# Reading an antibody interface on bleomycin resistance protein

Target, a bacterial bleomycin resistance protein: MEDISFRPAIPILRIFDEHKAREFYVDFLGFRIEWEHRYGDNFPLYMQVARGNCILHLSEHHGDCCPGSAVRIEVSHIRLLHAEMRGKKYKYAKPGLDQDDHEVTVTDPFGNRIIFYEQVSS

Starting antibody Fv: VH: QVQLRESGPGLVKPSQTLSLTCTVSGDSISSSRYLWNWIRQRPGRGLEWIGYIFGDGMSNYNPSLRSRIAISLETAKNQLSLRLSSVSAADTAIYYCARARLFHGHHPPENAFQFWGQGTLVTVSS VL: DIQMTQSPSSLSASVGDRVTITCRASHNIFSFFNWYQQKPGKAPKLLIYAASRLHSGVPSRFSGSGSRTDFTLTISSLQPEDFAAYYCQQHSSYPLTFGQGTRLEIK

Predicted structure:
Amino acid sequence: MEDISFRPAIPILRIFDEHKAREFYVDFLGFRIEWEHRYGDNFPLYMQVARGNCILHLSEHHGDCCPGSAVRIEVSHIRLLHAEMRGKKYKYAKPGLDQDDHEVTVTDPFGNRIIFYEQVSS
Amino acid sequence: QVQLRESGPGLVKPSQTLSLTCTVSGDSISSSRYLWNWIRQRPGRGLEWIGYIFGDGMSNYNPSLRSRIAISLETAKNQLSLRLSSVSAADTAIYYCARARLFHGHHPPENAFQFWGQGTLVTVSS
Amino acid sequence: DIQMTQSPSSLSASVGDRVTITCRASHNIFSFFNWYQQKPGKAPKLLIYAASRLHSGVPSRFSGSGSRTDFTLTISSLQPEDFAAYYCQQHSSYPLTFGQGTRLEIK
């Protein structure tokens, strides 16, 4: 019989401004835009962004999702990611990382929290 | 299985209003899962999108025709309609209605038009 | 508006031939792109959606490729029923637009 196999989830995050979303997800976090869509001129934006195997959807549409969500994203080399983020001129927040921590949290301009973590060897 | 069928006059005089109806069977036109479209095919010009309407009545039109177009739903008859005012010979075409599937929320449709009506020819001639 | 330009405008081929038809978009449309087949007196029929995905019931000799601005429809071994007009279509932005068509004729 067929086995049910789940693939990674694609979180849908609420955004309210295209420019601020691009600044945070593309310029700051290094995601690339894979596609974007509007149902007409001046209609709300819906966008797929990705970095590596991590895919997020960003929606300006009312009702697609609730604002202020949180996602956890496993990464490799979290200290390199942290250094990358600290090296950029992003105005809103700069994350900290204690020497014993394997987790970095950033908050986007819309209240969504992105929690990067690295699997700790046991 | 869903079926779409266009109906309307085959001949319309210049400056008059073209009125077409698309009758839908097998689905509700007020469903939030579908986007209903009008498309035409003018001789030698290929296919041209006219506009769409959501099941809740929100619509959008091709800017080239926007000032002359009205698309509406007739929920009691499970029909959508097209009105095109001030017609000329340039509006002679085969007119199609077509259904696109919407995904949950506002995720973009994966395909546009898997279901089409058979089409109805409208000739604009004096 | 996004312009969709098909090449060639017409094509003559024999049964069994491999044929390709191309479509170029004036702007990046990602993969919001479809191919349709149309026979005389009939409505267009969806062949390929999302640039490369075969619609249900379409023979596997049809395939699509490309992304962004350059797209290709391929018929690997032409059959008698494949002689028709072919149209590309984008749905990345509104108004939706179609290519001018390619007529595939028997040689």

The target site comprises strand residues I12, E34–H37, Y46 and H57, and loop residues R38–G40, F43, H61, G63 and D64. Numbering runs sequentially along each chain, not by an antibody scheme. All structures and outcomes are computed, not measured. Each mutant is compared with the parent sequence, the best design so far.

## Heavy-chain Y52N/L102V, light-chain F30L

Q: Heavy-chain Y52 (CDR-H2) hydrogen-bonds to target Y39's backbone, and L102 (CDR-H3) contacts Y39. Light-chain F30 (CDR-L1) covers target E34–E36. What would you expect from these mutations?

A: Expect much weaker binding, with no reliable pose. All three side chains shrink, perhaps losing the reach their contacts need.

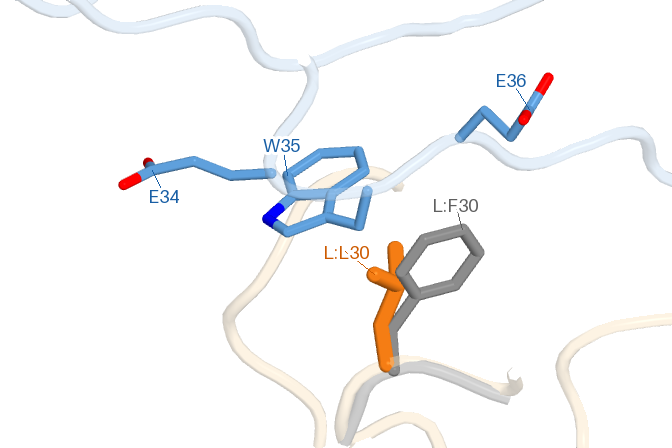
Light-chain F30L overlaid on the parent's pose by target E34–E36, with old side chains gray, new ones orange and the target blue. Throughout, dashed lines are the polar contacts of just the one model drawn; a bond that most other predictions lack is treated as absent in the text.

## Heavy-chain Y52K, light-chain F30I/Y94V

Q: Alongside Y52 and F30, this changes light-chain Y94 (CDR-L3), which lies against target R38–G40. What happens to binding?

A: It likely falls sharply. No convincing complex forms, possibly because three aromatic surfaces vanish together.

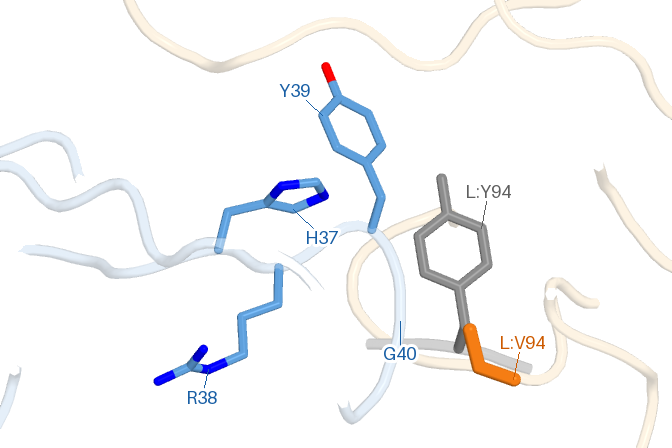
Light-chain Y94V beside target H37–G40.

## Heavy-chain P108V, light-chain F32L/S92Y

Q: Heavy-chain P108 nestles against target W35, H37 and Y46. Light-chain F32 meets W35, while S92 grazes E36–R38. If I introduce these mutations, does binding go down?

A: Yes, predicted binding drops steeply, and the pose is uncertain. Lost proline rigidity, lost aromatic packing or crowding by tyrosine could each contribute.

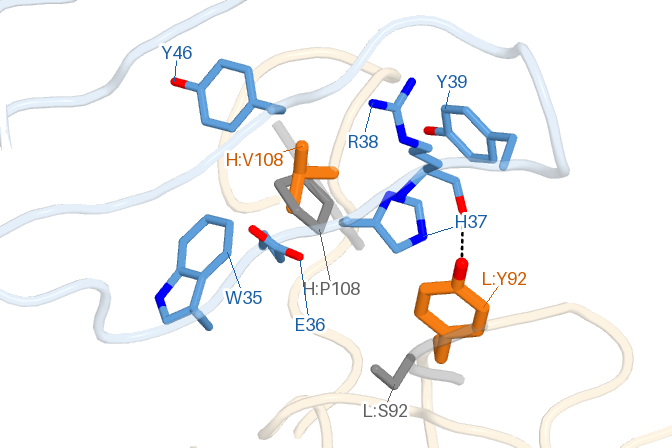
Heavy-chain P108V and light-chain S92Y near target W35–Y39 and Y46.

## Heavy-chain F54Y, light-chain F30Y/Y94W

Q: Heavy-chain F54 touches target Y39, while light-chain F30 and Y94 contact E34–E36 and R38–G40 respectively. Is this mutant's binding stronger or weaker?

A: Weaker, as modelled. Y30 keeps its contacts and W94 hydrogen-bonds to the target's R38 and Y39 backbone, but Y54 disengages. The antibody shifts, and heavy-chain H106 loses target H61 and D64, which may outweigh the gains.

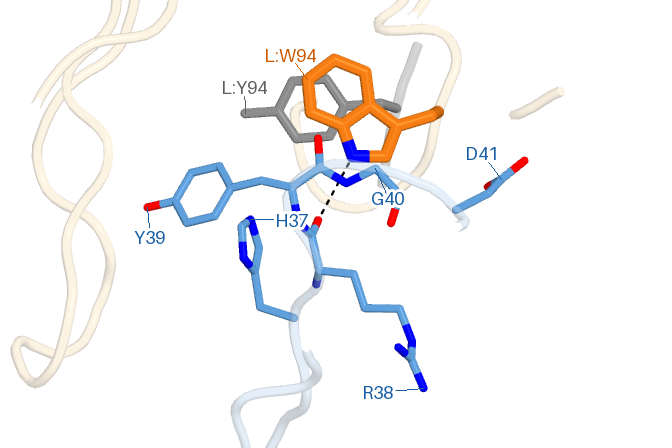
Light-chain Y94W beside target H37–D41.

## Heavy-chain G105A/P109N, light-chain Y94E

Q: Heavy-chain G105 brushes target D64, P109 contacts Y39, and light-chain Y94 covers R38–G40. How do these mutations alter recognition?

A: Predicted recognition worsens greatly, leaving no dependable pose. Glutamate might seem suited to target R38, but it sacrifices the ring, and the other mutations may reshape CDR-H3.

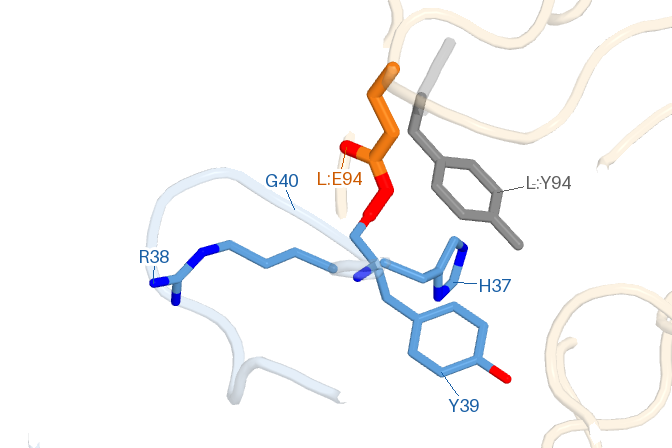
Light-chain Y94E beside target H37–G40.

## Heavy-chain G105I, light-chain F30L/Y94F

Q: The original residues meet target D64, E34–E36 and R38–G40, respectively. What would you expect here?

A: Expect far weaker binding, without a settled pose. Y94F removes only a hydroxyl, but cannot be judged separately from a bulkier position 105 and a ringless position 30.

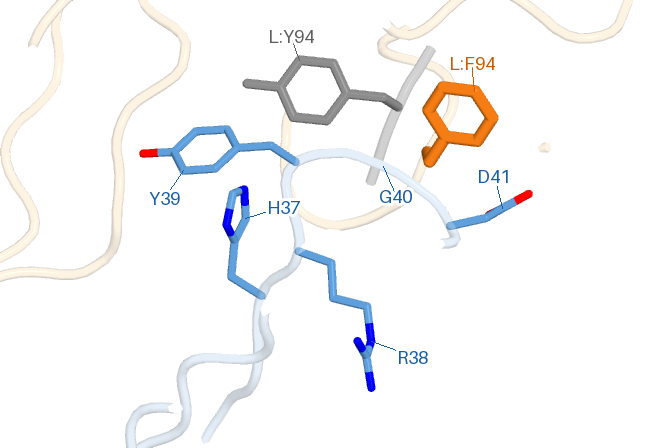
Light-chain Y94F beside target H37–D41.

## Heavy-chain M58V/L102I/P109E

Q: M58 in CDR-H2 rests on target F43, while L102 and P109 flank target Y39. What happens to binding?

A: It likely plunges, and no trustworthy pose emerges. Valine may fall short of F43, and a charge may sit poorly beside Y39's ring.

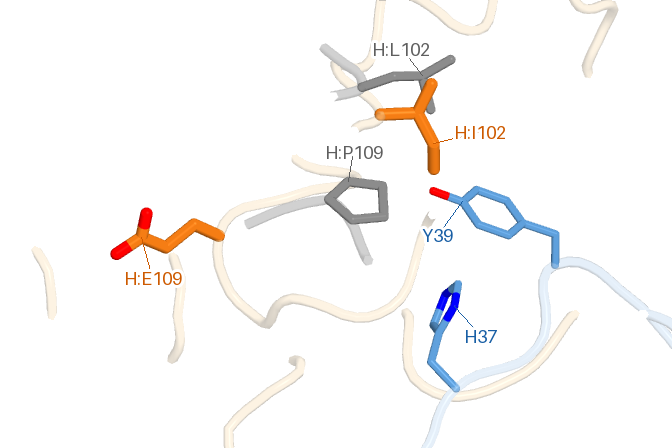
Heavy-chain P109E and L102I overlaid on the parent's pose near target H37 and Y39.

## Heavy-chain Y52K/P109Y, light-chain F32Y

Q: Heavy-chain Y52 and P109 engage target Y39, and light-chain F32 contacts W35. If I make these mutations, does binding go down?

A: Yes, heavily, in the prediction. With the pose unresolved, the cause is unclear, though lysine again removes the tyrosine that bonds to Y39's backbone.

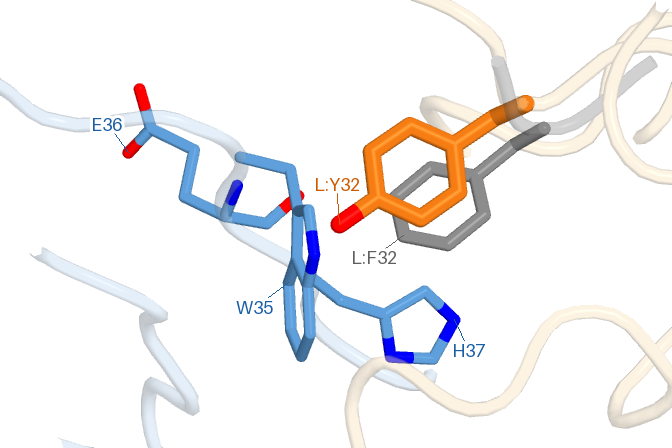
Light-chain F32Y overlaid on the parent's pose near target W35–H37.

## Heavy-chain L102F/F103G/P109L

Q: L102 and P109 contact target Y39, while F103 has no lasting partner. Stronger or weaker?

A: Stronger, by prediction, so this becomes the parent sequence. F102 spans target Y39 and H61, G103's backbone hydrogen-bonds to Y39, and L109 makes no stable contact.

Elsewhere in the heavy chain, L35 gains target Y39 and H104 gains G63, while F54 leaves Y39 and H106 loses H61 and its backbone bond to D64. A larger ring beside a flexible glycine may let CDR-H3 settle better, though no mutation is tested alone.

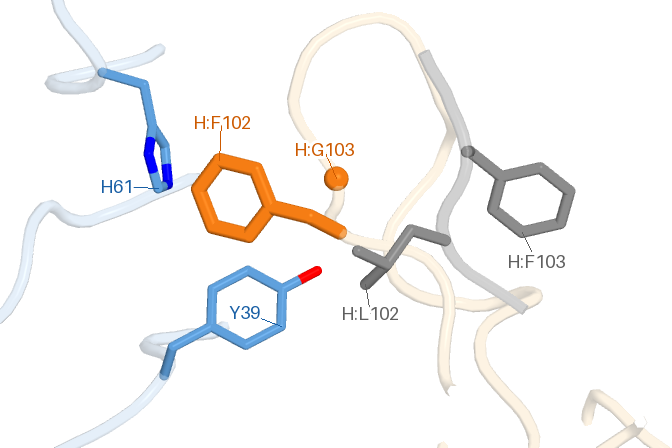
Heavy-chain L102F and F103G with target Y39 and H61.

## Heavy-chain Y52N/S59T/P108T

Q: Y52 bonds to target Y39's backbone, S59 skims F43, and P108 fits against W35, H37 and Y46. How does recognition change?

A: Modelled recognition becomes much worse. None of the new residues holds the target, the pose moves, and heavy-chain L35 and N60 release Y39. Small polar groups probably replace the tyrosine and proline poorly.

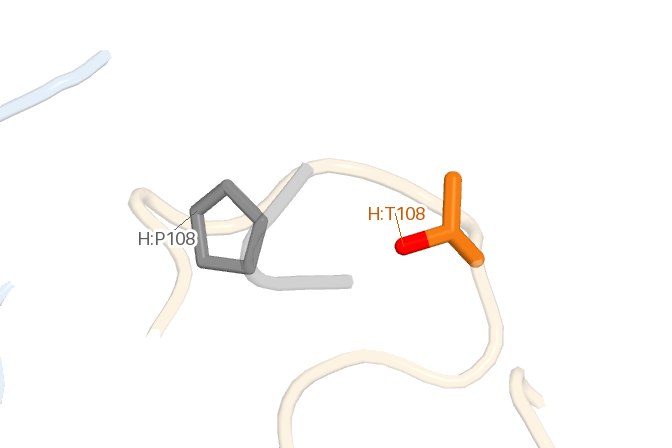
Heavy-chain P108T with the old binder overlaid on the new pose and no target residue close enough to draw.

## Heavy-chain Y52F/F102L/P108L

Q: Y52 bonds to target Y39, F102 bridges Y39 and H61, and P108 meets W35, H37 and Y46. What would you expect?

A: Expect weaker binding. F52 lies against target Y39 and F43 but lacks the hydrogen-bonding hydroxyl. L102 keeps only Y39, and L108 detaches. Hydrophobicity alone seems insufficient without matching shape.

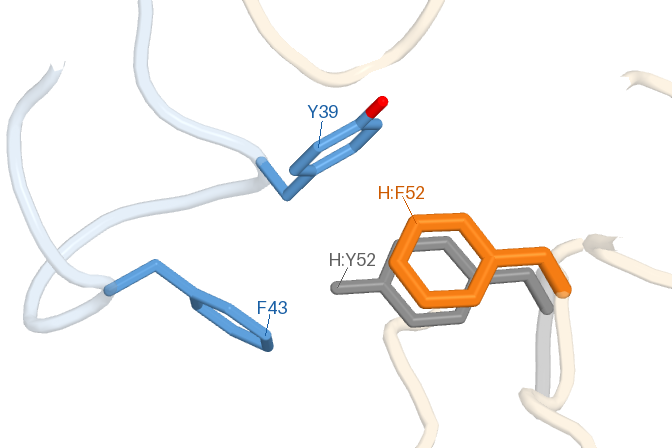
Heavy-chain Y52F with target Y39 and F43.

## Heavy-chain H107S, light-chain F30Y/S93K

Q: Heavy-chain H107 now contacts target W35 and H57. Light-chain F30 covers E34–E36, and S93 has no consistent partner. What happens to binding?

A: It likely goes up, making this the parent sequence. Y30 preserves the ring's contacts, S107 only grazes its neighbours, and K93 stays unengaged. Heavy-chain H104 trades target G63 for a backbone hydrogen bond to D64, while G103 releases Y39. A smaller residue at 107 may let the loop adjust, but the contacts do not clearly explain the gain.

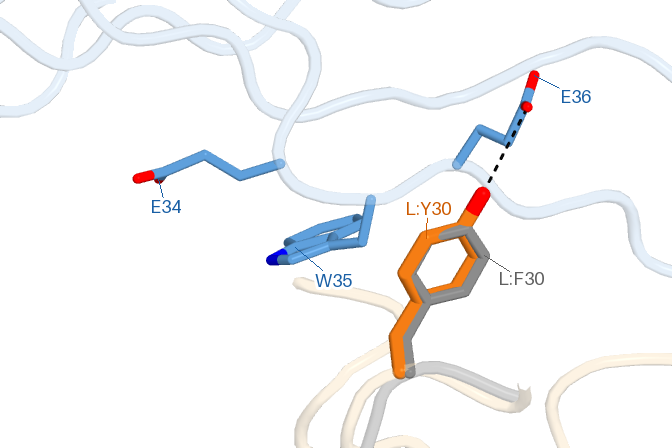
Light-chain F30Y against target E34–E36.

## Heavy-chain F54L/N111S, light-chain S31R

Q: Heavy-chain N111 hydrogen-bonds to target Y39, whereas F54 and light-chain S31 lack steady contacts. If I introduce these mutations, does binding go down?

A: No, predicted binding holds about steady. S111 merely brushes Y39, and L54 and R31 remain unengaged, suggesting that N111's bond is dispensable here.

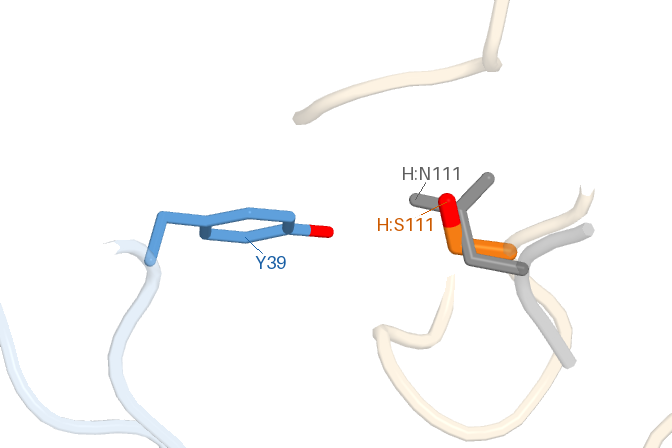
Heavy-chain N111S beside target Y39.

## Heavy-chain R101E, light-chain Y30D/F32M

Q: Heavy-chain R101 lightly touches target Y39. Light-chain Y30 covers E34–E36, and F32 meets W35 and H37. Stronger or weaker?

A: Much weaker, as computed, with no credible pose. Two rings disappear, and aspartate may be repelled by target E34 and E36. The charge reversal at 101 could also matter.

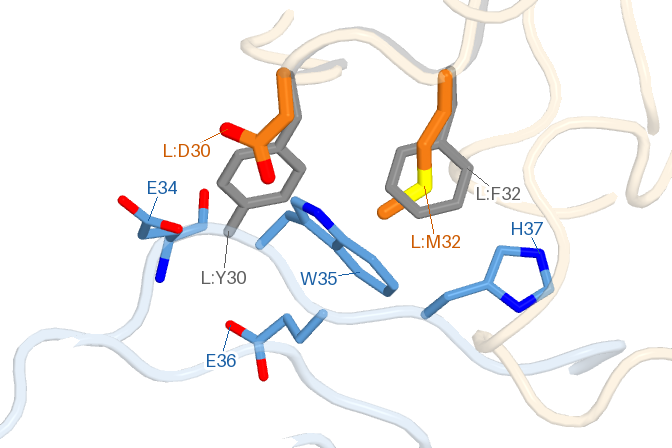
Light-chain Y30D and F32M overlaid on the parent's pose near target E34–H37.

## Heavy-chain I29V/A112G, light-chain S31R

Q: None of these residues, in CDR-H1, CDR-H3 and CDR-L1, consistently touches the target. How does recognition change?

A: Predicted recognition is essentially unchanged, probably because the replacements also stay clear of the target. The parent sequence stands.

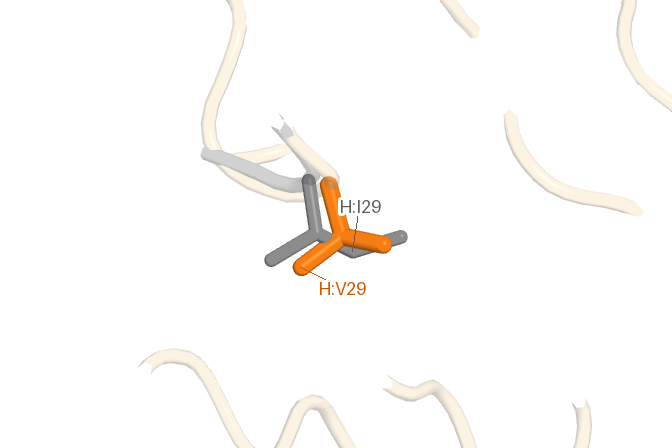
Heavy-chain I29V, with no target residue close enough to draw.

## Heavy-chain N60R/G105E/S107Q

Q: N60 hydrogen-bonds to target Y39's backbone, G105's backbone bonds to D64, and S107 skims W35 and H57. What would you expect?

A: Expect much weaker binding. R60 lies against target F43, E105 grazes I12, Y46 and H57, and Q107 disengages. The pose shifts, and heavy-chain L35, Y52 and M58 lose their contacts despite light-chain gains. Larger side chains may not fit, and glutamate could be repelled by D64.

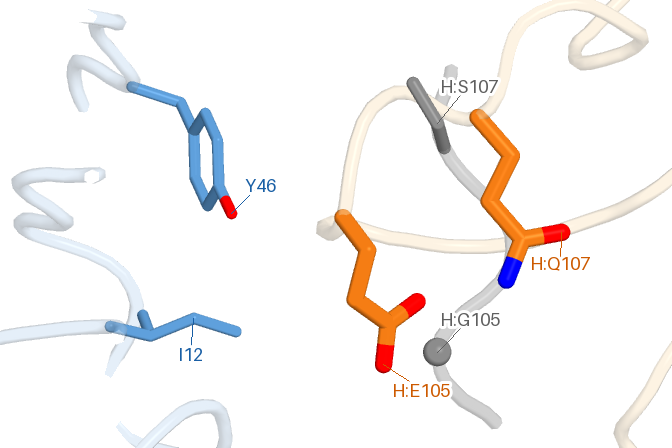
Heavy-chain G105E and S107Q near target I12 and Y46, with the old binder overlaid on the new pose.

## What this target wants

The best design carries heavy-chain L102F/F103G/H107S/P109L and light-chain F30Y/S93K. It has a confidently modelled interface and far better predicted binding than the start.

Final sequence: VH: QVQLRESGPGLVKPSQTLSLTCTVSGDSISSSRYLWNWIRQRPGRGLEWIGYIFGDGMSNYNPSLRSRIAISLETAKNQLSLRLSSVSAADTAIYYCARARFGHGHSPLENAFQFWGQGTLVTVSS VL: DIQMTQSPSSLSASVGDRVTITCRASHNIYSFFNWYQQKPGKAPKLLIYAASRLHSGVPSRFSGSGSRTDFTLTISSLQPEDFAAYYCQQHSKYPLTFGQGTRLEIK

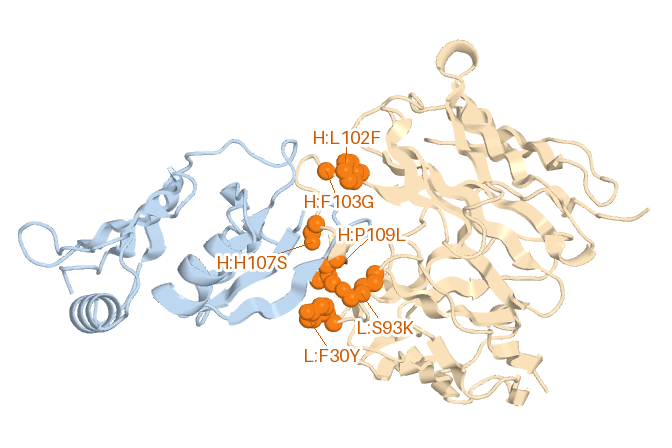
The final complex, with the target pale blue, the binder pale orange and mutated side chains as orange spheres.

The predictions favor surrounding target Y39. Heavy-chain Y52 and N60 supply hydrogen bonds to its backbone, while hydrophobic L35 and aromatic F102 lie against it, F102 also reaching H61. Nearby, M58's long nonpolar side chain covers target F43.

Around target W35, they favor compact heavy-chain P108 and nonpolar L109, with light-chain F32 and an aromatic ring at 30. Light-chain Y94 covers target Y39 and G40. Backbone hydrogen bonds complete the interface, from light-chain H91 to target H37 and from heavy-chain H104 and G105 to D64.

Because mutations come in groups, individual blame remains uncertain. Still, the predictions argue against replacing heavy-chain Y52, G105 or P108, or light-chain F32 or Y94, and against removing the ring at light-chain 30 or placing acids near the target's acidic residues.